# A nanobody against a Thorarchaeota DUF4258 protein

The starting design was a 119-residue nanobody set across a helix and the neighbouring strands of its target, a DUF4258 domain-containing protein from Candidatus Thorarchaeota. All structures and binding outcomes here were predicted by computer, not measured.

Target sequence: MIIFTKHALERMKQRAITRDEVIQVLSTSKERMTDSLGHSSAQMDSNGKILRVFFVEQDGNIVVITAYRTSKIKYRKT

Starting nanobody: EVQLLESGGGLVQPGGSLRLSCAASGRTFSIIVMAWFRQAPGKERELVSEIFSDGDTEYADSVKGRFTISRDNSKNTLYLQMNSLKPEDTAVYYCNAFSLEGLLEPYYWGQGTLVTVSS

Here is the predicted structure of the unmutated complex.
């Protein structure tokens, strides 16, 4: 189950990112990372930028913390 | 519970630089995102910059290239380096931390530090 925090919804509204876009990233992305604190990110190309989703997993749920678009080259593996 | 203590605000001339600090104490391991907000007189509080637990950062367009957010995890301190300051950067700057504590999503705020950019 995917849960959107109030923080995530506020940032998504400011950045014009829809819930459907975030769900698409979480369900189809093959580019995922998890740090030593259990904080995870997933990303996909979207409209010439990279859409990144920052989340944690709690009790079998994906809890979305924020999402943002970036052109930063470090997120492009090729 | 997290306590945030800001410092480093002051009066500076246009083109000058200032470094804000925000010392975090308490249960700092629950913090997922830290950020700087600012509020100018008569305006709504706006996001300036944020830093995520993986070290990635985002900036408001109005400050991109001039401001740098960073964090020193050994000191639990958030920084904002502000270069090439403009009169429109005048505001009270607030440190903000977002935590996830079970089902609770608490925000913690500092008291704010005033930055005035004036000739």
């Amino acid at each position: 189950m995917i849960i959107f925090t109030k923080h995530a919804l506020e940032r998504m509204k400011q950045r014009a990112i829809t819930r459907d876009e975030v769900i698409q990233v979480l369900s189809t992305s093959k580019e995922r990372m998890t740090d030593s604190l259990g904080h995870s990110s997933a990303q996909m190309d979207s409209n010439g930028k990279i859409l990144r989703v920052f989340f944690v997993e709690q009790d079998g749920n994906i809890v979305v913390i924020t999402a943002y678009r970036t052109s930063k080259i470090k997120y492009r593996k090729t | 519970e997290v306590q945030l203590l800001e410092s480093g605000g002051g009066l500076v001339q246009p083109g000058g630089s200032l470094r804000l600090s925000c010392a975090a104490s308490g249960r700092t391991f629950s913090i997922i995102v830290m950020a700087w907000f600012r509020q100018a007189p008569g305006k709504e509080r706006e996001l300036v910059s944020e830093i995520f637990s993986d070290g990635d950062t985002e900036y408001a367009d109005s400050v991109k290239g001039r401001f740098t957010i960073s964090r020193d995890n050994s000191k639990n301190t958030l920084y904002l380096q502000m270069n090439s300051l403009k009169p429109e950067d005048t505001a009270v700057y607030y440190c903000n931390a977002f935590s996830l504590e079970g089902l609770l999503e608490p925000y913690y705020w500092g008291q704010g530090t005033l930055v005035t950019v004036s000739s």

Numbering runs sequentially along each chain and follows no antibody scheme. In CDR1, the binder's Ile32 lay against target Phe54 and Ile65, and its Val33 against target His7. CDR2 placed Phe52 on the strands and Glu50 in salt bridges with the target's helical Arg11 and Arg15. From CDR3, Phe98, Glu105 and Tyr107 gathered around the target's Thr5 to His7 stretch.

Each round altered the template, meaning the best design so far, and was judged against it.

## CDR2 and the edges of the interface

Round 1 introduced p.Asp54Pro/p.Tyr107Phe, and predicted binding was unchanged. In the template, CDR2's Asp54 formed a salt bridge with target Arg52, and CDR3's Tyr107 rested on target His7. Proline cannot make that bridge, whereas phenylalanine retains an aromatic ring. The variant could not be placed reliably, so its contacts were unknown, and the starting design remained the template.

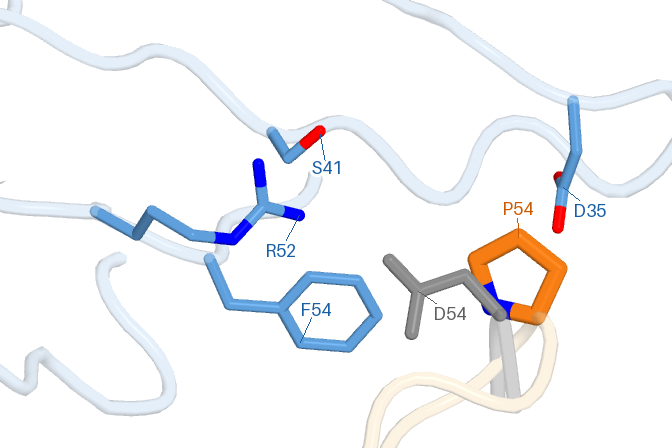
The binder's p.Asp54Pro near target Arg52 and Phe54, with the old side chain gray, the new one orange and target residues blue. Only one of the repeated predictions is pictured each time, with dashes for its possible hydrogen bonds; the text goes by what most predictions agree on, which may be fewer bonds.

In round 2, p.Asp56Tyr was predicted to be neutral. This CDR2 aspartate had hydrogen-bonded to target Tyr68 and Tyr75 and paired with target Lys72 and Lys74. Tyrosine kept only the packing against Tyr68, and binder Leu47, Thr57 and Glu58 also lost contacts. Perhaps those polar bonds gained little over bonds to water, or the ring compensated. The change was not kept.

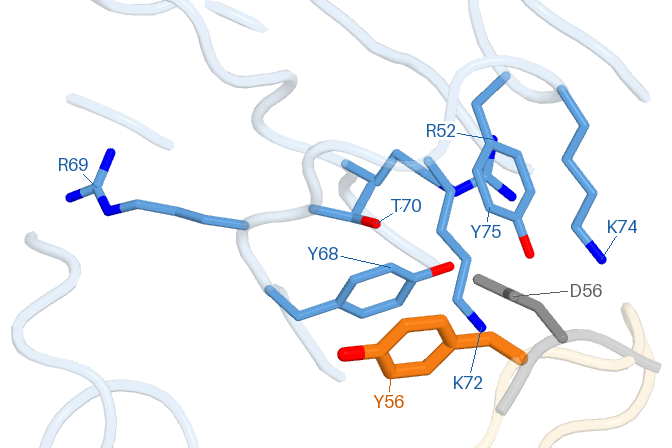
The binder's p.Asp56Tyr among target Tyr68, Lys72, Lys74 and Tyr75.

With p.Ser53His in round 3, the modelled interaction got neither stronger nor weaker. The CDR2 serine had hydrogen-bonded to target His39, while histidine lay against both His39 and target Phe54 without that bond. Extra ring contact may have offset the lost bond, and the template kept its serine.

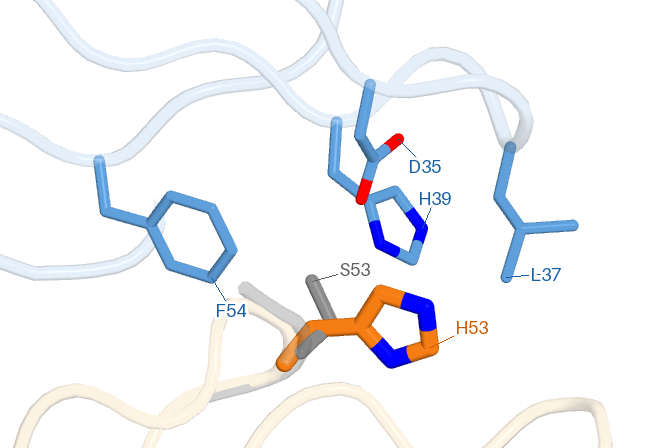
The binder's p.Ser53His beside target His39 and Phe54.

Round 4 combined p.Asp54Asn/p.Tyr107Gln for a predicted gain. Binder Asn54 gave up the salt bridge to target Arg52 and settled against target Phe54, while Gln107 had no lasting contact where tyrosine had touched target His7. Binder Ile32 reached target His39, and binder Asp56 and Thr57 lost their bonds to target Lys72. An uncharged amide may suit an aromatic neighbour, or removing the ring may have eased the fit, but this round could not separate the two. Both changes entered the template.

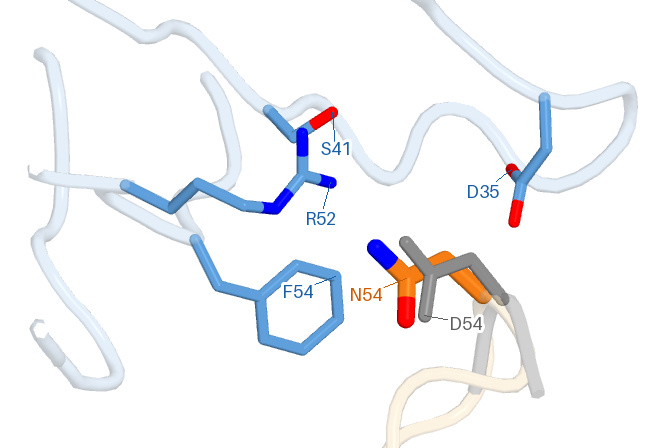
The binder's p.Asp54Asn near target Arg52 and Phe54.

## The helix and the His39 rim

Round 5, p.Glu105Ala, was predicted to diminish binding. The CDR3 glutamate had lain along target Thr5 and Lys6 and hydrogen-bonded to the Lys6 backbone, whereas alanine touched only Thr5. Backbone NH groups at the start of a helix lack partners within it, so a carboxylate probably made a useful cap. New contacts from binder Thr57, Leu100 and Leu103 did not compensate, and Glu105 stayed.

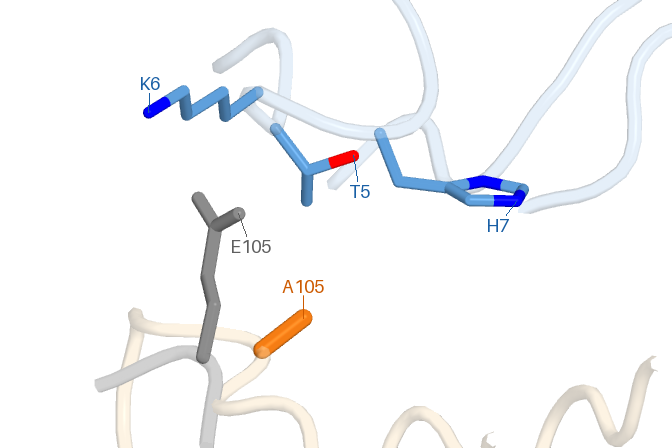
The binder's p.Glu105Ala beside target Thr5, Lys6 and His7.

The round 6 pair, p.Glu50Tyr/p.Ser53Ile, brought a large predicted loss and was discarded. Within CDR2, it removed both the charge that paired with target Arg11 and Arg15 and the hydroxyl that bonded to target His39. Leaving the arginines without their acidic partner was a plausible cause, but neither change was isolated, and the variant's position was too uncertain to inspect.

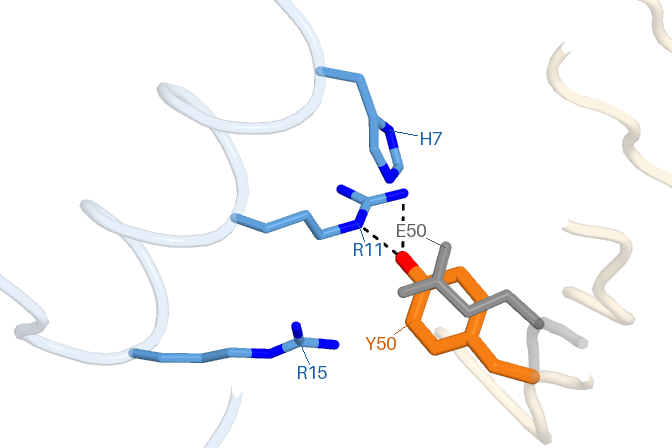
The binder's p.Glu50Tyr near target His7, Arg11 and Arg15.

Round 7 tried p.Ser53Glu alone, and predicted binding was reduced. No dependable arrangement emerged to show what replaced the binder serine's bond to target His39. Since histidine had been tolerated without that bond, the trouble may have been the negative charge, with target Asp35 nearby. Serine was retained.

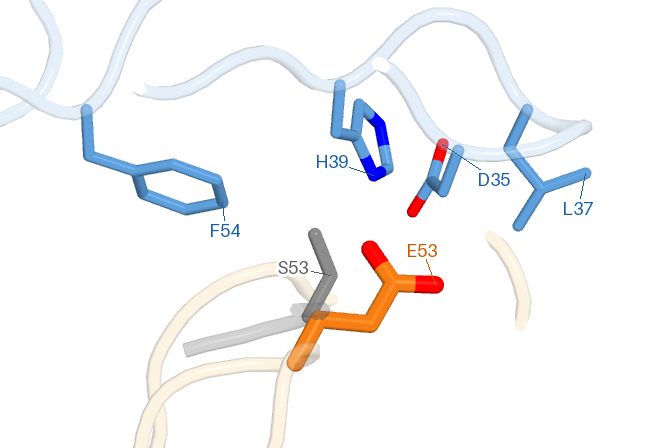
The binder's p.Ser53Glu near target Asp35 and His39.

## The strand surface and His7

In round 8, p.Val33Ile/p.Phe52Leu made the modelled interaction stronger. In CDR1, valine had touched target His7, and the longer isoleucine met target Ile65 instead. In CDR2, leucine kept the phenylalanine's partners, target Phe54, Thr66 and Tyr68, so that patch did not require a ring. The pair may have fitted the largely nonpolar strand surface more closely, although neither change could be credited alone. Both were carried forward.

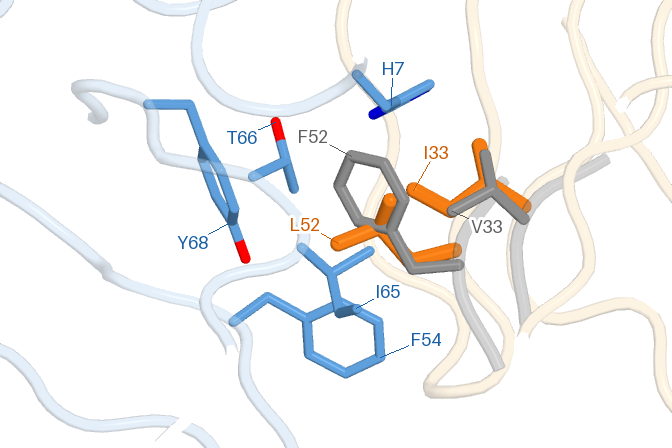
The binder's p.Val33Ile/p.Phe52Leu against target His7, Phe54, Ile65, Thr66 and Tyr68.

Round 9's p.Phe98Tyr was predicted to be beneficial and joined the template. Both rings at this CDR3 position contacted target His7 and Ile65, spanning helix and strand. The added hydroxyl made no identified hydrogen bond to the target, so the contacts did not explain the gain.

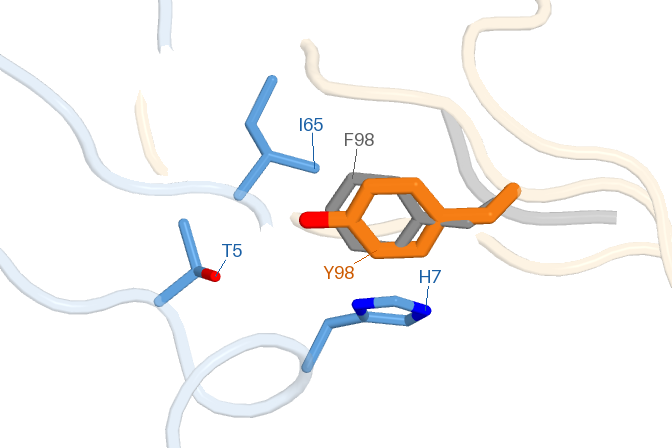
The binder's p.Phe98Tyr near target Thr5, His7 and Ile65.

For p.Tyr98Leu/p.Gly102Arg, in round 10, predicted binding was reduced. Binder Leu98 still touched target His7 but no longer Ile65. Farther along CDR3, Gly102 had made a backbone hydrogen bond to target Gln58, which arginine only grazed. Binder Ile32 and Leu100 gained contacts, while Glu50 and Glu58 lost packing against the target's helical arginines. Either the shorter side chain or the loss of a flexible glycine could have been responsible, and neither change was kept.

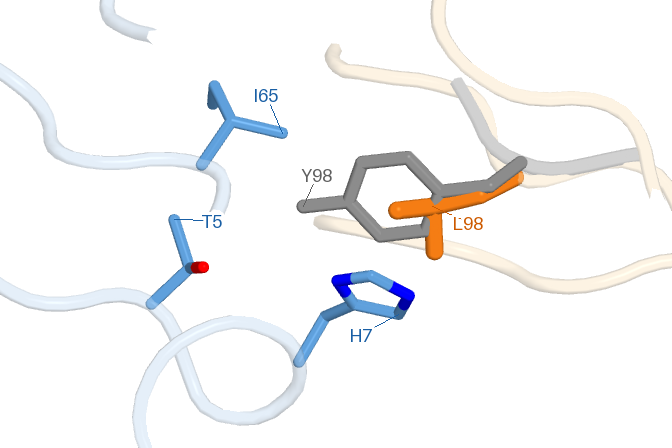
The binder's p.Tyr98Leu near target His7 and Ile65.

Round 11 restored a starting residue with p.Gln107Tyr, and the modelled interaction got much weaker. Unlike glutamine, the tyrosine rested on target His7. However, binder Ile32 and Leu100 both came away from target Ile65, and binder Leu103 from target Ile3. The ring seemed to gain a peripheral contact at the expense of nonpolar packing on the strands. This suggested that Gln107 had contributed in round 4, although the template had changed since. Glutamine stayed.

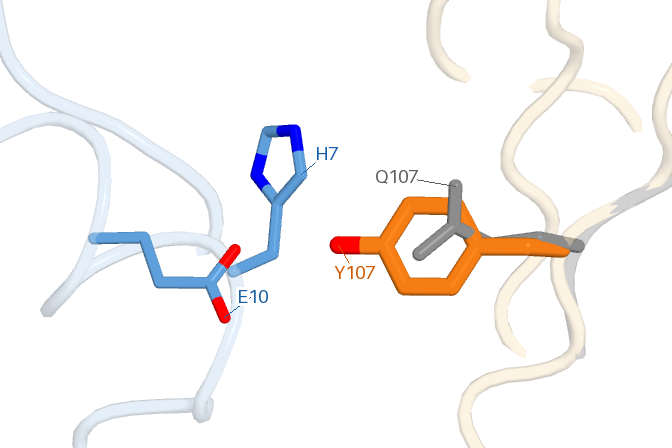
The binder's p.Gln107Tyr near target His7 and Glu10.

In round 12, p.Glu58Ile was predicted to boost binding. The CDR2 glutamate had touched target Arg15 and Tyr68 without forming a salt bridge, and isoleucine kept only the Tyr68 contact. A nonpolar side chain probably suited that ring better than a carboxylate that was partly shielded from water with no firm partner. Ile58 became part of the template.

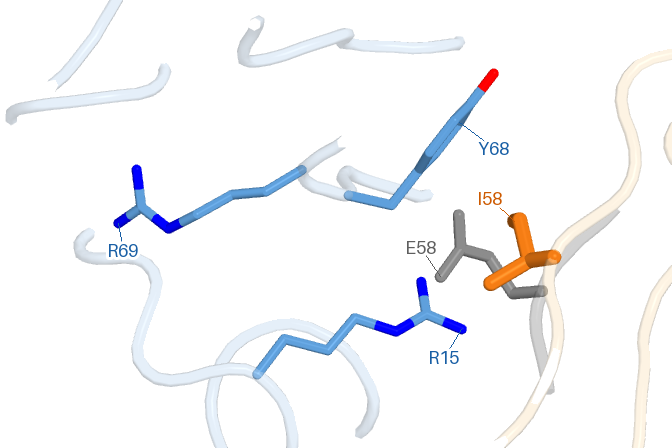
The binder's p.Glu58Ile near target Arg15 and Tyr68.

## CDR1 and CDR3 around Ile65

Round 13, p.Ile33Pro, sharply reduced predicted binding. In this template the binder's Ile33 sat against target Thr66, and proline touched target Ile65 instead. Binder Leu100 lost its own contact with Ile65, while binder Glu50 gained a hydrogen bond to target His7. Proline constrains the backbone and lacks an amide hydrogen, so it may have distorted the end of CDR1. The template was left as it was.

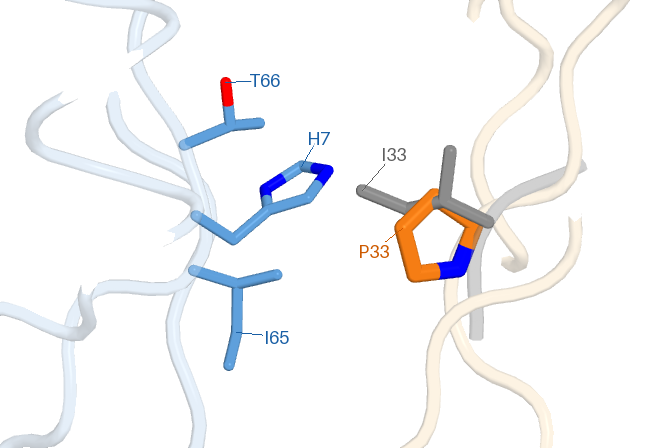
The binder's p.Ile33Pro beside target Ile65 and Thr66.

Round 14 paired p.Ile33Pro/p.Tyr98Phe and was predicted to be strongly deleterious. It replaced the binder residues that met target Thr66, His7 and Ile65, and left no trustworthy placement from which to read new contacts. Proline alone had been enough for a large predicted loss, and phenylalanine had already trailed tyrosine at position 98. The pair was dropped.

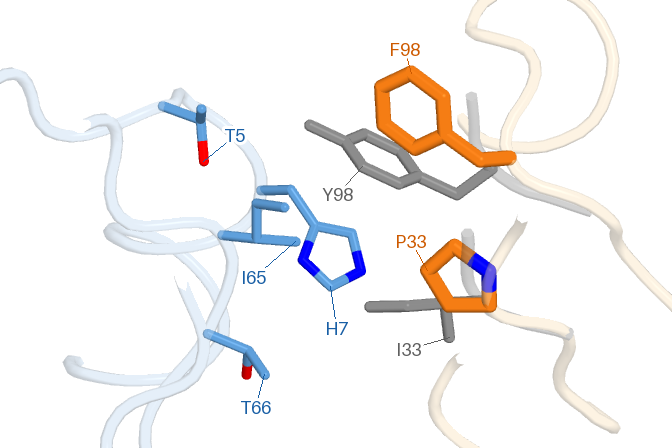
The binder's p.Ile33Pro/p.Tyr98Phe, overlaid on the earlier design's pose, near target His7, Ile65 and Thr66.

The modelled interaction got weaker with p.Tyr98His in round 15. The binder's histidine held on to target His7 but, like leucine before it, lost target Ile65. Its smaller, more polar ring was probably a poor match for that aliphatic side chain, and tyrosine remained.

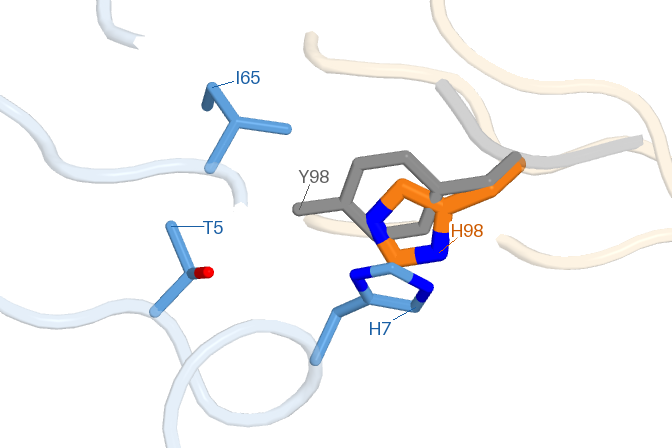
The binder's p.Tyr98His near target His7 and Ile65.

A large predicted loss followed p.Ile32Phe in round 16. The CDR1 isoleucine had nestled against target Phe54 and Ile65, yet phenylalanine found no consistent partner. Binder Tyr98 also lost Ile65, and binder Glu105 lost both its packing and its backbone bond at target Lys6. The rigid ring apparently did not fit where the branched side chain had, and the disturbance reached CDR3. Ile32 was kept.

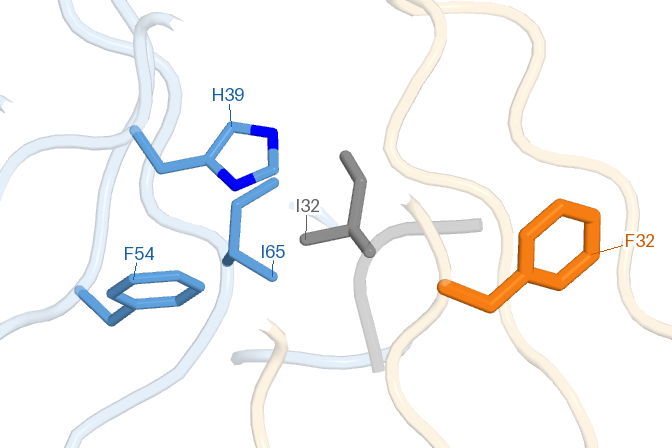
The binder's p.Ile32Phe near target His39, Phe54 and Ile65.

Round 17 brought p.Ile58Asn/p.Tyr98Arg, which was predicted to diminish binding greatly and was rejected. It put a polar amide where the binder had met target Tyr68 and a charge where it had spanned target His7 and Ile65. Both could have spoiled nonpolar packing, but the complex was too poorly defined to show how, and the round did not separate their effects.

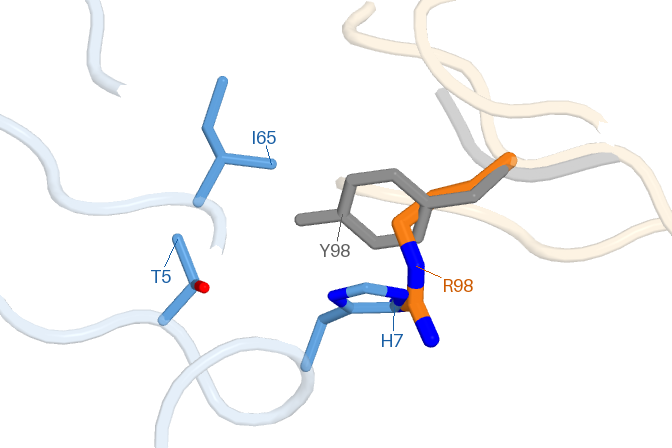
The binder's p.Tyr98Arg, overlaid on the earlier design's pose, near target His7 and Ile65.

On its own in round 18, p.Tyr98Arg was also predicted to be strongly deleterious. The binder's arginine touched and hydrogen-bonded to target His7, but it lost target Ile65 and the nanobody moved on the target. A new hydrogen bond evidently could not replace a ring spanning both residues. Arginine alone could therefore account for round 17, leaving the effect of Asn58 unknown. The template kept Tyr98.

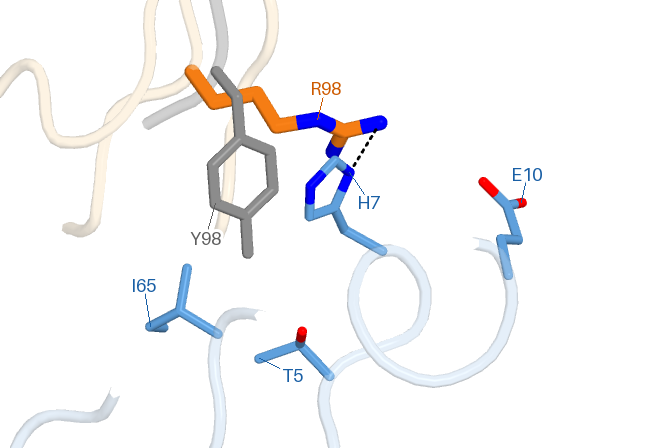
The binder's p.Tyr98Arg near target His7, Glu10 and Ile65.

## The start of the helix

In round 19, p.Glu105Asn gave a predicted loss and was not adopted. The binder's glutamate had lain against target Thr5 and Lys6 and bonded to the backbone of Lys6 and His7. Asparagine merely brushed Thr5, and a new contact between binder Leu100 and target Val56 did not make up the difference. Taken with the alanine result, this suggested that capping the helix needed glutamate's reach, its charge, or both.

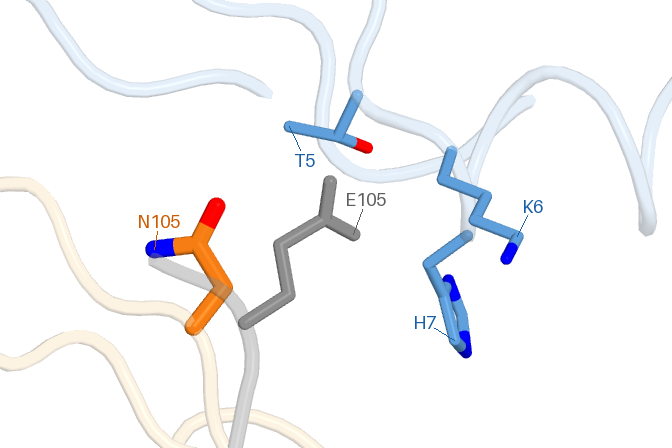
The binder's p.Glu105Asn beside target Thr5, Lys6 and His7.

## What the target wants from a binder

The best design was the template from round 12, carrying p.Val33Ile/p.Phe52Leu/p.Asp54Asn/p.Glu58Ile/p.Phe98Tyr/p.Tyr107Gln. Its interface was modelled with confidence, and its predicted binding was greatly improved over the start.

Final nanobody: EVQLLESGGGLVQPGGSLRLSCAASGRTFSIIIMAWFRQAPGKERELVSEILSNGDTIYADSVKGRFTISRDNSKNTLYLQMNSLKPEDTAVYYCNAYSLEGLLEPQYWGQGTLVTVSS

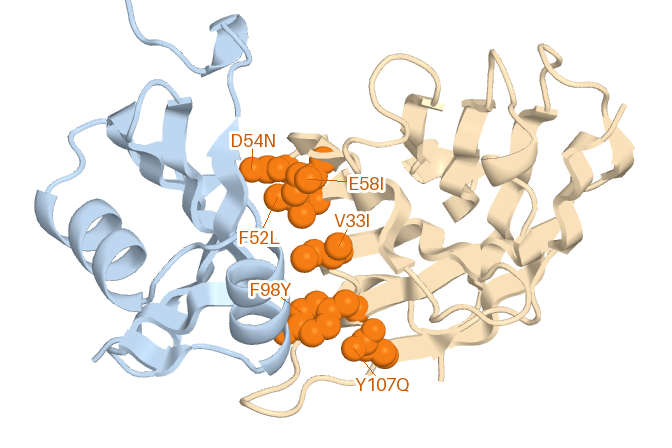
The whole final complex, with the target pale blue, the binder pale orange and the side chains that differ from the start shown as orange spheres.

On the strands, the predictions favored branched aliphatic side chains: binder Ile32 against target Phe54 and Ile65, and binder Ile58 against target Tyr68. Binder Ile33 and Leu52, supported only as a pair, covered the patch around target Thr66. At binder position 98 they favored a large aromatic, best of all tyrosine, joining target His7 to Ile65.

At the helix, they favored binder Glu105 as a backbone cap. Binder Glu50 also seemed worth keeping opposite target Arg11 and Arg15, though it was never changed alone. The rim was more permissive, accepting serine or histidine at binder position 53 and aspartate or tyrosine at 56, while Asn54 was supported only alongside Gln107.

The binder residues predicted to be worth avoiding were phenylalanine at 32, proline at 33, glutamate at 53, histidine or arginine at 98, alanine or asparagine at 105, and tyrosine at 107. Wherever a large predicted loss came with readable contacts, some packing against target Ile65 had gone, which suggested protecting that packing before adding contacts at the edge.